A binder for this site on a Ricin B lectin domain-containing protein from Mortierellaceae faces a mixed chemical problem. The surface is built mostly from loops, in which alanine, valine, leucine and proline lie among aspartates. The nonpolar groups offer surface to bury, while the carboxylates need either water or a polar partner. The binder here is a nanobody, and all structures and effects on binding come from a computational model, with none measured.

The target sequence, which may be one domain of the protein, is: MMEHFPHGEFFVALRESDLVLDVNGASDDVGADIILYTQKDGDNANQRWTWDNENKSLRNVQSGHVLSFHAVAALTPARQDRLFEDAKTQRFEYYDYTISTHADEDLVLGAPSKELGAVVALVPRDNDDWNQMWEIRKY

The starting nanobody is: EVQLQASGGGLVQAGGSLRLSCAASRSLSDFLLLGWYRQAPGKQRELVASIMKKGKIYYPDSVKGRFAISRDNAENTVYLQMNSLKPEDTAVYYCNTAETVRVQFWGQGTQVTVSS

Here is the predicted structure of the unmutated complex.
């Protein structure tokens, strides 16, 4: 069981699936949706992330933006954004397949829909819900 | 499309209780999430309670232990029981529903005023 994000580039995969976090449309834009999509064999920089341990943030390899939420609330959609100082909705911990926010440990990254292209969101922590469990796959 | 009608607000002394109701025009089972938000003057709107379709409930620390969300599927109504009210709970309270992450609906607000 992985207890923290690794060094280097990786995919963030929904457990027991081929679906990974993907910046929609390979966009470089602030505010672009973070969606579930099938892991690509090539041209996949928009699906690769690095861990910034100083800022506790997940940075997209293609855009240089970070995983972000605009509110501390269930079903807040995941977006990419510039890193802001002291923004707890851009700071995460990885433990027991769960990616939780520094804003509230009981709000975690989840996939309310597993359809291709569905936007991922914050969801209430639920240890029985496999759709909020993530594996880190090294590039 | 859904109409949401929130009611039950009013003026209450600190330490008192209120129960808010939100009537929905569709079955509550259609929605992934049912929730209550509030907005005080000069502040951003904040979530105070939510219940997922499968029953998982969430409260932020500011109201945990004092507020309780519930639902009555037969009456298509969502409730917020607010106990031990404080002046800082003064706000307009809104109910909302989410069909998906992107498709959410909002009711008109109901004013809650807590006097000291």
């Amino acid at each position: 069981m992985m207890e923290h994000f690794p060094h280097g580039e990786f995919f963030v995969a929904l457990r027991e699936s081929d679906l990974v976090l993907d910046v929609n449309g390979a966009s470089d834009d602030v505010g672009a949706d973070i969606i579930l999509y099938t892991q690509k064999d090539g041209d996949n920089a928009n699906q690769r992330w690095t861990w910034d341990n100083e800022n506790k943030s997940l940075r997209n390899v293609q855009s240089g933006h970070v995983l972000s939420f605009h509110a501390v609330a269930a079903l807040t959609p995941a977006r990419q954004d510039r890193l802001f100082e002291d923004a707890k909705t851009q700071r995460f911990e990885y433990y027991d397949y769960t990616i939780s926010t520094h804003a509230d440990e009981d709000l975690v990254l989840g996939a309310p829909s597993k359809e291709l292209g569905a936007v991922v969101a914050l969801v209430p922590r639920d240890n029985d819900d496999w759709n909020q469990m993530w594996e880190i796959r090294k590039y | 499309e859904v109409q949401l009608q929130a009611s039950g607000g009013g003026l209450v002394q600190a330490g008192g209780s209120l129960r808010l109701s939100c009537a929905a025009s569709r079955s509550l089972s259609d929605f992934l999430l049912l929730g209550w938000y509030r907005q005080a003057p000069g502040k951003q709107r904040e979530l105070v309670a939510s219940i997922m379709k499968k029953g998982k409930i969430y409260y932020p620390d500011s109201v945990k232990g004092r507020f309780a969300i519930s639902r009555d599927n037969a009456e298509n109504t969502v409730y917020l029981q607010m106990n031990s009210l404080k002046p800082e709970d003064t706000a307009v309270y809104y109910c909302n529903t989410a069909e998906t992450v992107r498709v959410q609906f909002w009711g008109q607000g109901t004013q809650v005023t807590v006097s000291s």

Residues are numbered sequentially along each chain, without an antibody numbering scheme. At the start, the binder's CDR1 and part of its framework cover the target's Ala73 to Leu75, CDR2 lies around the target's Pro124, and CDR3 meets a nonpolar patch that includes Val119. The binder's Lys64 and Arg102 form salt bridges with the target's Asp106 and Asp33, respectively. Each round makes one replacement in the baseline, the best design so far.

## Round 1: I57L

With I57L in CDR2, the modelled interface improves. The binder's Ile57 has no persistent contact with the target, and leucine only grazes the target's Pro124, too little to explain the gain. Leu57 joins the baseline.

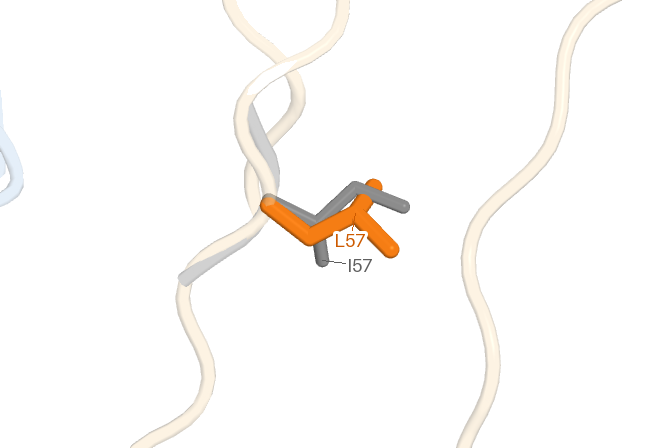
The I57L replacement, with no target residue near enough to draw; close-ups show the old side chain in gray, the new one in orange and target residues in blue. The close-ups each come from a single predicted structure, whose polar contacts are dashed; the text goes by what most predictions agree on, which may be fewer bonds.

## Round 2: Y58I

Y58I, at the next CDR2 position, is strongly disfavored by the calculation. The binder's Tyr58 hydrogen-bonds to the target's Asp104 and rests against that residue, Leu107 and Pro124. Isoleucine has neither the broad ring nor a hydrogen-bonding group, which may be why the model cannot place the variant reliably.

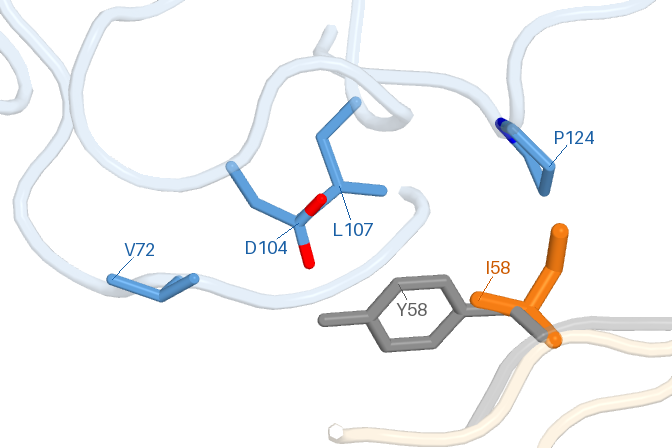
Y58I laid onto the earlier design's pose, with target residues Val72, Asp104, Leu107 and Pro124.

## Round 3: V101L

The CDR3 replacement V101L brings a large predicted loss. The binder's Val101 nestles among the target's Pro77, Pro112, Val119 and Ala121. Leucine keeps Val119 and Ala121 and reaches Leu75, but leaves both prolines. The patch seems to suit a compact side chain better than a longer one of similar chemistry.

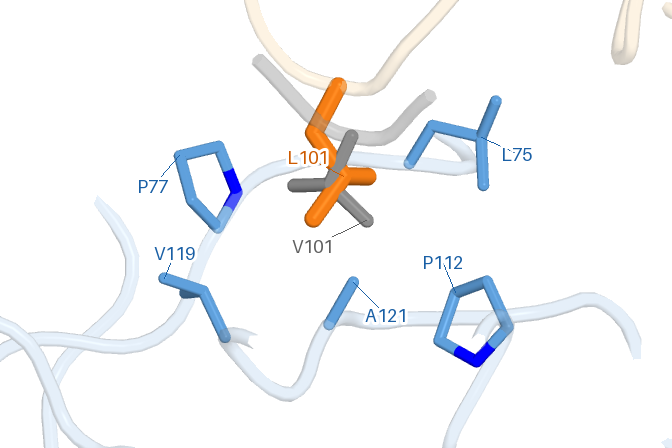
V101L with target residues Leu75, Pro77, Pro112, Val119 and Ala121.

## Round 4: M52L

M52L, in CDR2, comes out far behind in the prediction. Like the binder's Met52, leucine lies against the target's Pro124, and it also reaches Trp130. Elsewhere, the binder's Lys54 gains contact with the target's Asp129 and its Gln104 hydrogen-bonds to the backbone of Leu75, but Tyr58 loses Pro124. Leucine may fit less well than the flexible methionine, shifting the interface at a cost that the new contacts do not repay.

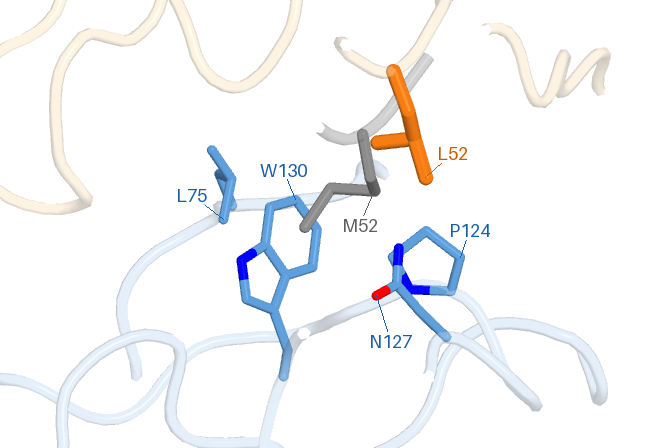
M52L with target residues Leu75, Pro124, Asn127 and Trp130.

## Round 5: L33V

After L33V in CDR1, the modelled interface deteriorates sharply. The binder's Leu33 spans the target's Ala74 and Leu75, whereas valine retains only Leu75. Valine is shorter and branches at the β-carbon, next to the backbone, and either feature could spoil the fit.

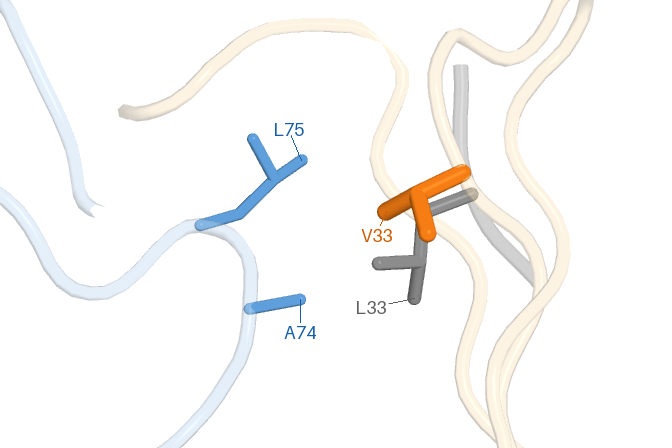
L33V with target residues Ala74 and Leu75.

## Round 6: Y58A

The Y58A variant falls far behind the baseline in the prediction. Alanine's methyl group cannot supply the binder's hydrogen bond to the target's Asp104, and is probably too small to cover Leu107 and Pro124. As with isoleucine, no dependable binding arrangement emerges.

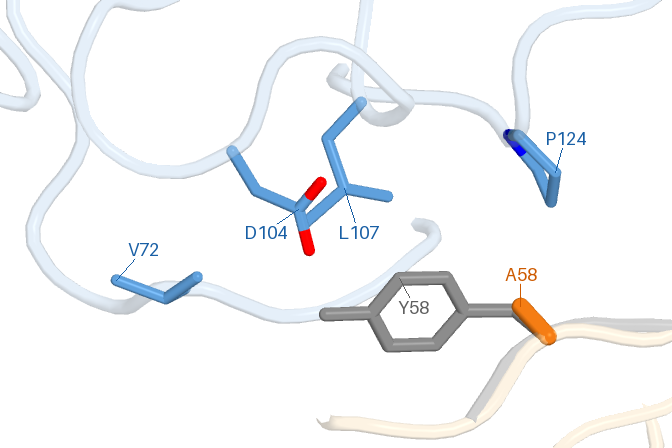
Y58A superimposed on the earlier design's pose, with target residues Val72, Asp104, Leu107 and Pro124.

## Round 7: L33I

With L33I, the nanobody is predicted to bind much more weakly. Isoleucine touches the target's Ala74 and Leu75 just as leucine does, so the contacts do not explain the loss. It shares valine's β-branch, however, which suggests that bulk close to the backbone is unwelcome here.

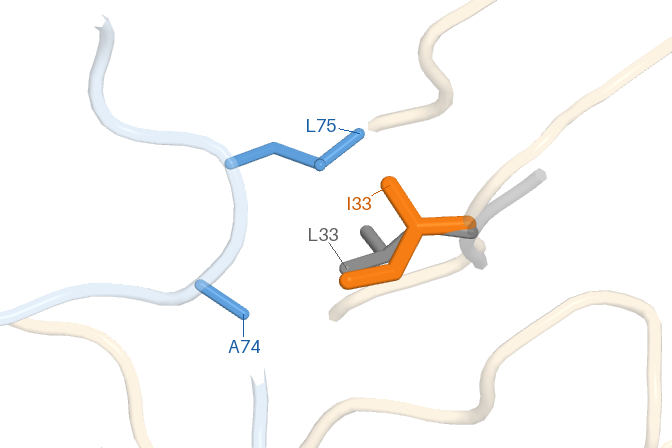
L33I beside the target's Ala74 and Leu75.

## Round 8: M52K

The calculation heavily disfavors M52K and finds no trustworthy placement for the variant. Lysine is unbranched like methionine, but it brings a charge to a binder position that lies against the target's nonpolar Pro124. The cost of stripping water from that charge is a plausible cause, despite the aspartates nearby.

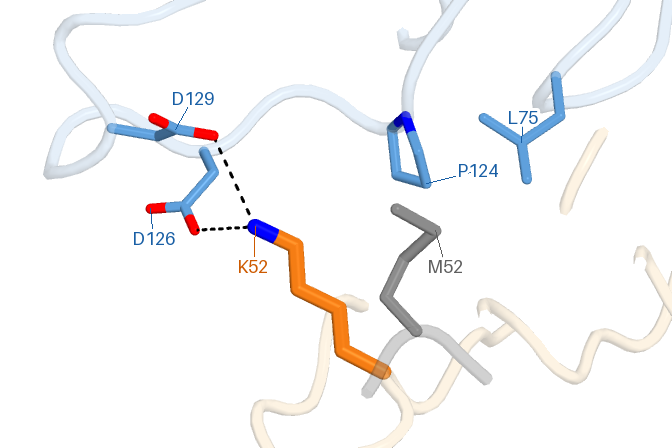
M52K with target residues Leu75, Pro124, Asp126 and Asp129.

## Round 9: A98F

A large predicted loss follows A98F in CDR3. The binder's Ala98 only brushes the target's Leu75. Phenylalanine makes fuller contact with it, but the nanobody now sits differently on the target. The original arrangement probably has no room for the ring, so a better local contact comes at the expense of the overall fit.

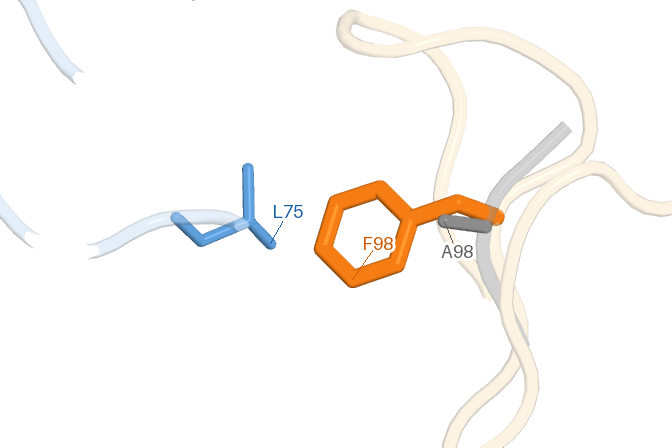
A98F with the target's Leu75, the old binder being laid onto the new pose.

## Round 10: L32P

L32P, in CDR1, is strongly disfavored in the model, which cannot settle on a docking. In the baseline, the binder's Leu32 makes only glancing contact with the target's Leu75 and Pro112, so there is little direct contact to lose. More likely, proline distorts the loop, since it restricts the backbone and lacks an amide hydrogen.

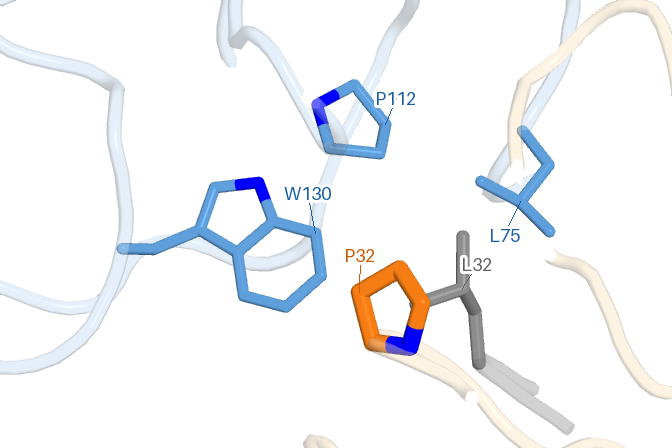
L32P with target residues Leu75, Pro112 and Trp130.

## Round 11: Y58S

Y58S makes the modelled interface deteriorate greatly. Serine still touches the target's Pro124, but contact with Leu107 and the hydrogen bond to Asp104 are gone. A hydroxyl alone is apparently insufficient without the ring that holds it out toward the carboxylate.

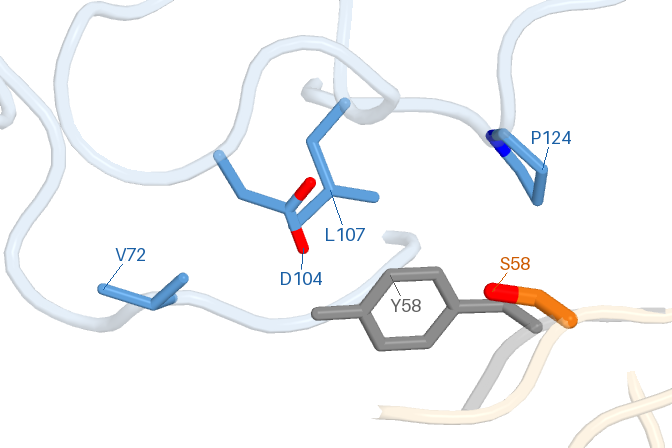
Y58S with target residues Val72, Asp104, Leu107 and Pro124.

## Round 12: L33T

The prediction puts L33T far behind. Like valine, threonine keeps the target's Leu75 and loses Ala74, and it also brings a hydroxyl to a nonpolar surface. Valine, isoleucine and threonine differ in size and polarity but are all β-branched, which strengthens the inference that shape is the problem.

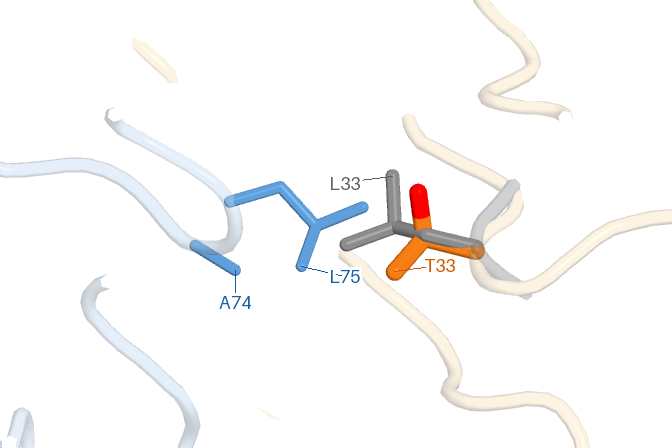
L33T next to the target's Ala74 and Leu75.

## Round 13: Y58G

Y58G is predicted to bind far more weakly. With the side chain removed, the binder loses this position's contacts with the target's Asp104, Leu107 and Pro124. The nanobody adopts another orientation, in which glycine just skims Val72 and Ala73, suggesting that tyrosine helps fix how the whole binder sits.

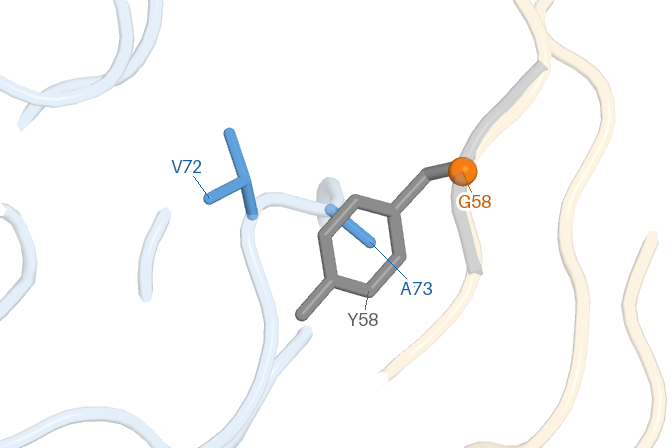
Y58G with target residues Val72 and Ala73, the old binder being laid onto the new pose.

## Round 14: L33M

L33M yields a predicted gain. Methionine meets the target's Ala74 and Leu75, as leucine and isoleucine do, so the identity of the partners cannot account for the difference. Its long, unbranched chain may adapt more closely to this loop while avoiding bulk near the backbone. The baseline now carries Met33 and Leu57.

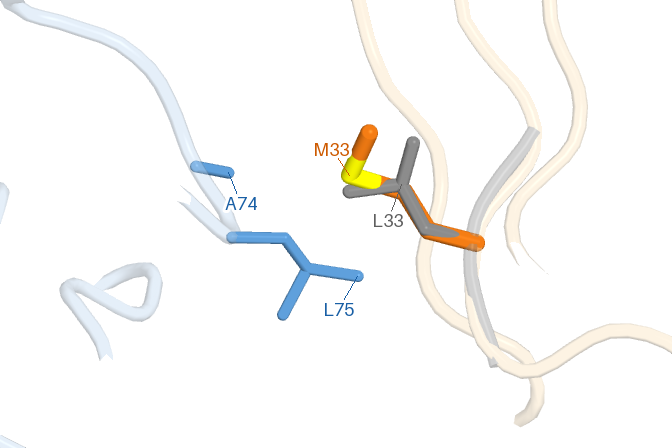
L33M against the target's Ala74 and Leu75.

## Round 15: K56T

The CDR2 replacement K56T comes out ahead in the prediction. The binder's Lys56 hydrogen-bonds to the backbone of the target's Arg125 and lies against Asp126. Threonine keeps the contact with Asp126 and hydrogen-bonds to it instead, while the binder's Lys54 gains a salt bridge with the target's Asp129. The shorter side chain may let CDR2 settle better against this acidic loop, although the effects of the new bonds cannot be separated. Thr56 is carried forward.

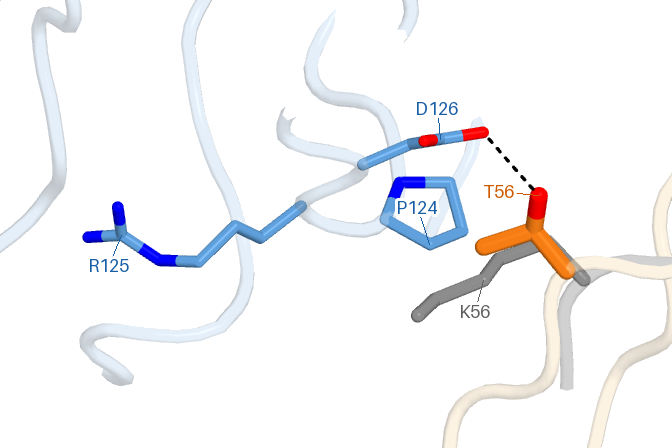
K56T with target residues Pro124, Arg125 and Asp126.

## Round 16: T100N

T100N, in CDR3, leaves the modelled interface about as good as before. The binder's Thr100 has no lasting target contact, and asparagine only skirts the target's Leu75. Exchanging small polar residues at the margin seems to matter little, and the baseline keeps threonine.

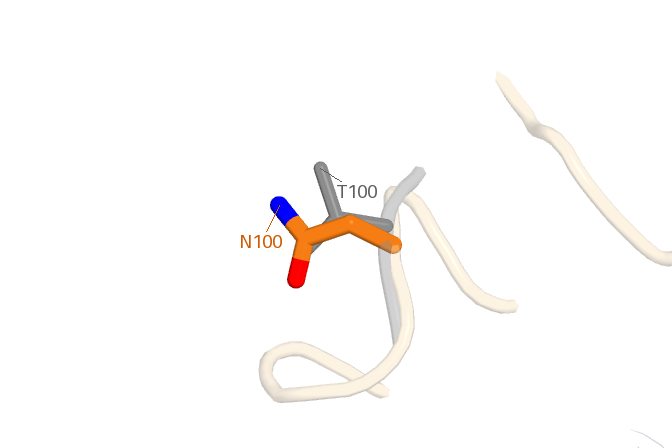
The T100N replacement, with no target residue close enough to be drawn.

## Round 17: Y58W

The calculation rates Y58W roughly level with the baseline. Tryptophan preserves the hydrogen bond to the target's Asp104 and the contacts with Leu107 and Pro124, and it extends to Val72 and Ala73. Unlike the smaller replacements, it offers both an aromatic face and a hydrogen-bond donor, which probably lets it stand in for tyrosine. The added surface brings no clear predicted gain, so Tyr58 stays.

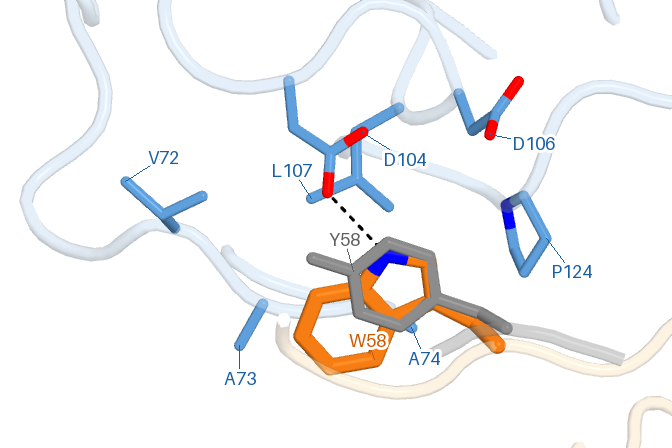
Y58W with target residues Val72, Ala73, Ala74, Asp104, Asp106, Leu107 and Pro124.

## The resulting design

The best design combines I57L, L33M and K56T. It comes out far ahead of the starting nanobody in the prediction, and its interface is modelled with confidence.

Its sequence is: EVQLQASGGGLVQAGGSLRLSCAASRSLSDFLMLGWYRQAPGKQRELVASIMKKGTLYYPDSVKGRFAISRDNAENTVYLQMNSLKPEDTAVYYCNTAETVRVQFWGQGTQVTVSS

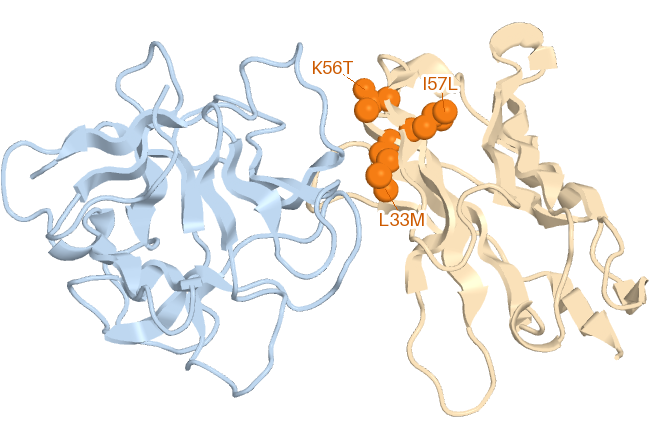
The whole final complex, with the target in pale blue, the binder in pale orange and the side chains that differ from the start as orange spheres.

## What the target asks of a binder

The predictions favor closely fitted side chains over the target's nonpolar patches. At binder position 58, they favor an aromatic residue, tyrosine or tryptophan, that covers the target's Leu107 and Pro124 while donating a hydrogen bond to Asp104. Methionine is the preferred residue among those tried at position 33, against Ala74 and Leu75, and at position 52, against Pro124. At position 101, compact valine is favored over leucine for the patch formed by Pro77, Pro112, Val119 and Ala121. Leucine is preferred to isoleucine at position 57, for reasons the contacts leave unclear.

For the target's aspartates, the favored design supplies polar partners. The binder's Thr56 hydrogen-bonds to Asp126, and salt bridges join its Lys54 to Asp126 and Asp129, its Lys64 to Asp106 and its Arg102 to Asp33. These basic residues are never replaced, so their individual worth is untested, as is that of the binder's Leu47 against the target's Ala73 and Ala74.

The calculation disfavors small or aliphatic residues at binder position 58, β-branched residues at 33, leucine or lysine at 52, phenylalanine at 98 and proline at 32. Reaching more of the target is no assurance of a predicted gain, and even an exchange between similar hydrophobic residues can bring a large predicted loss when the shape changes.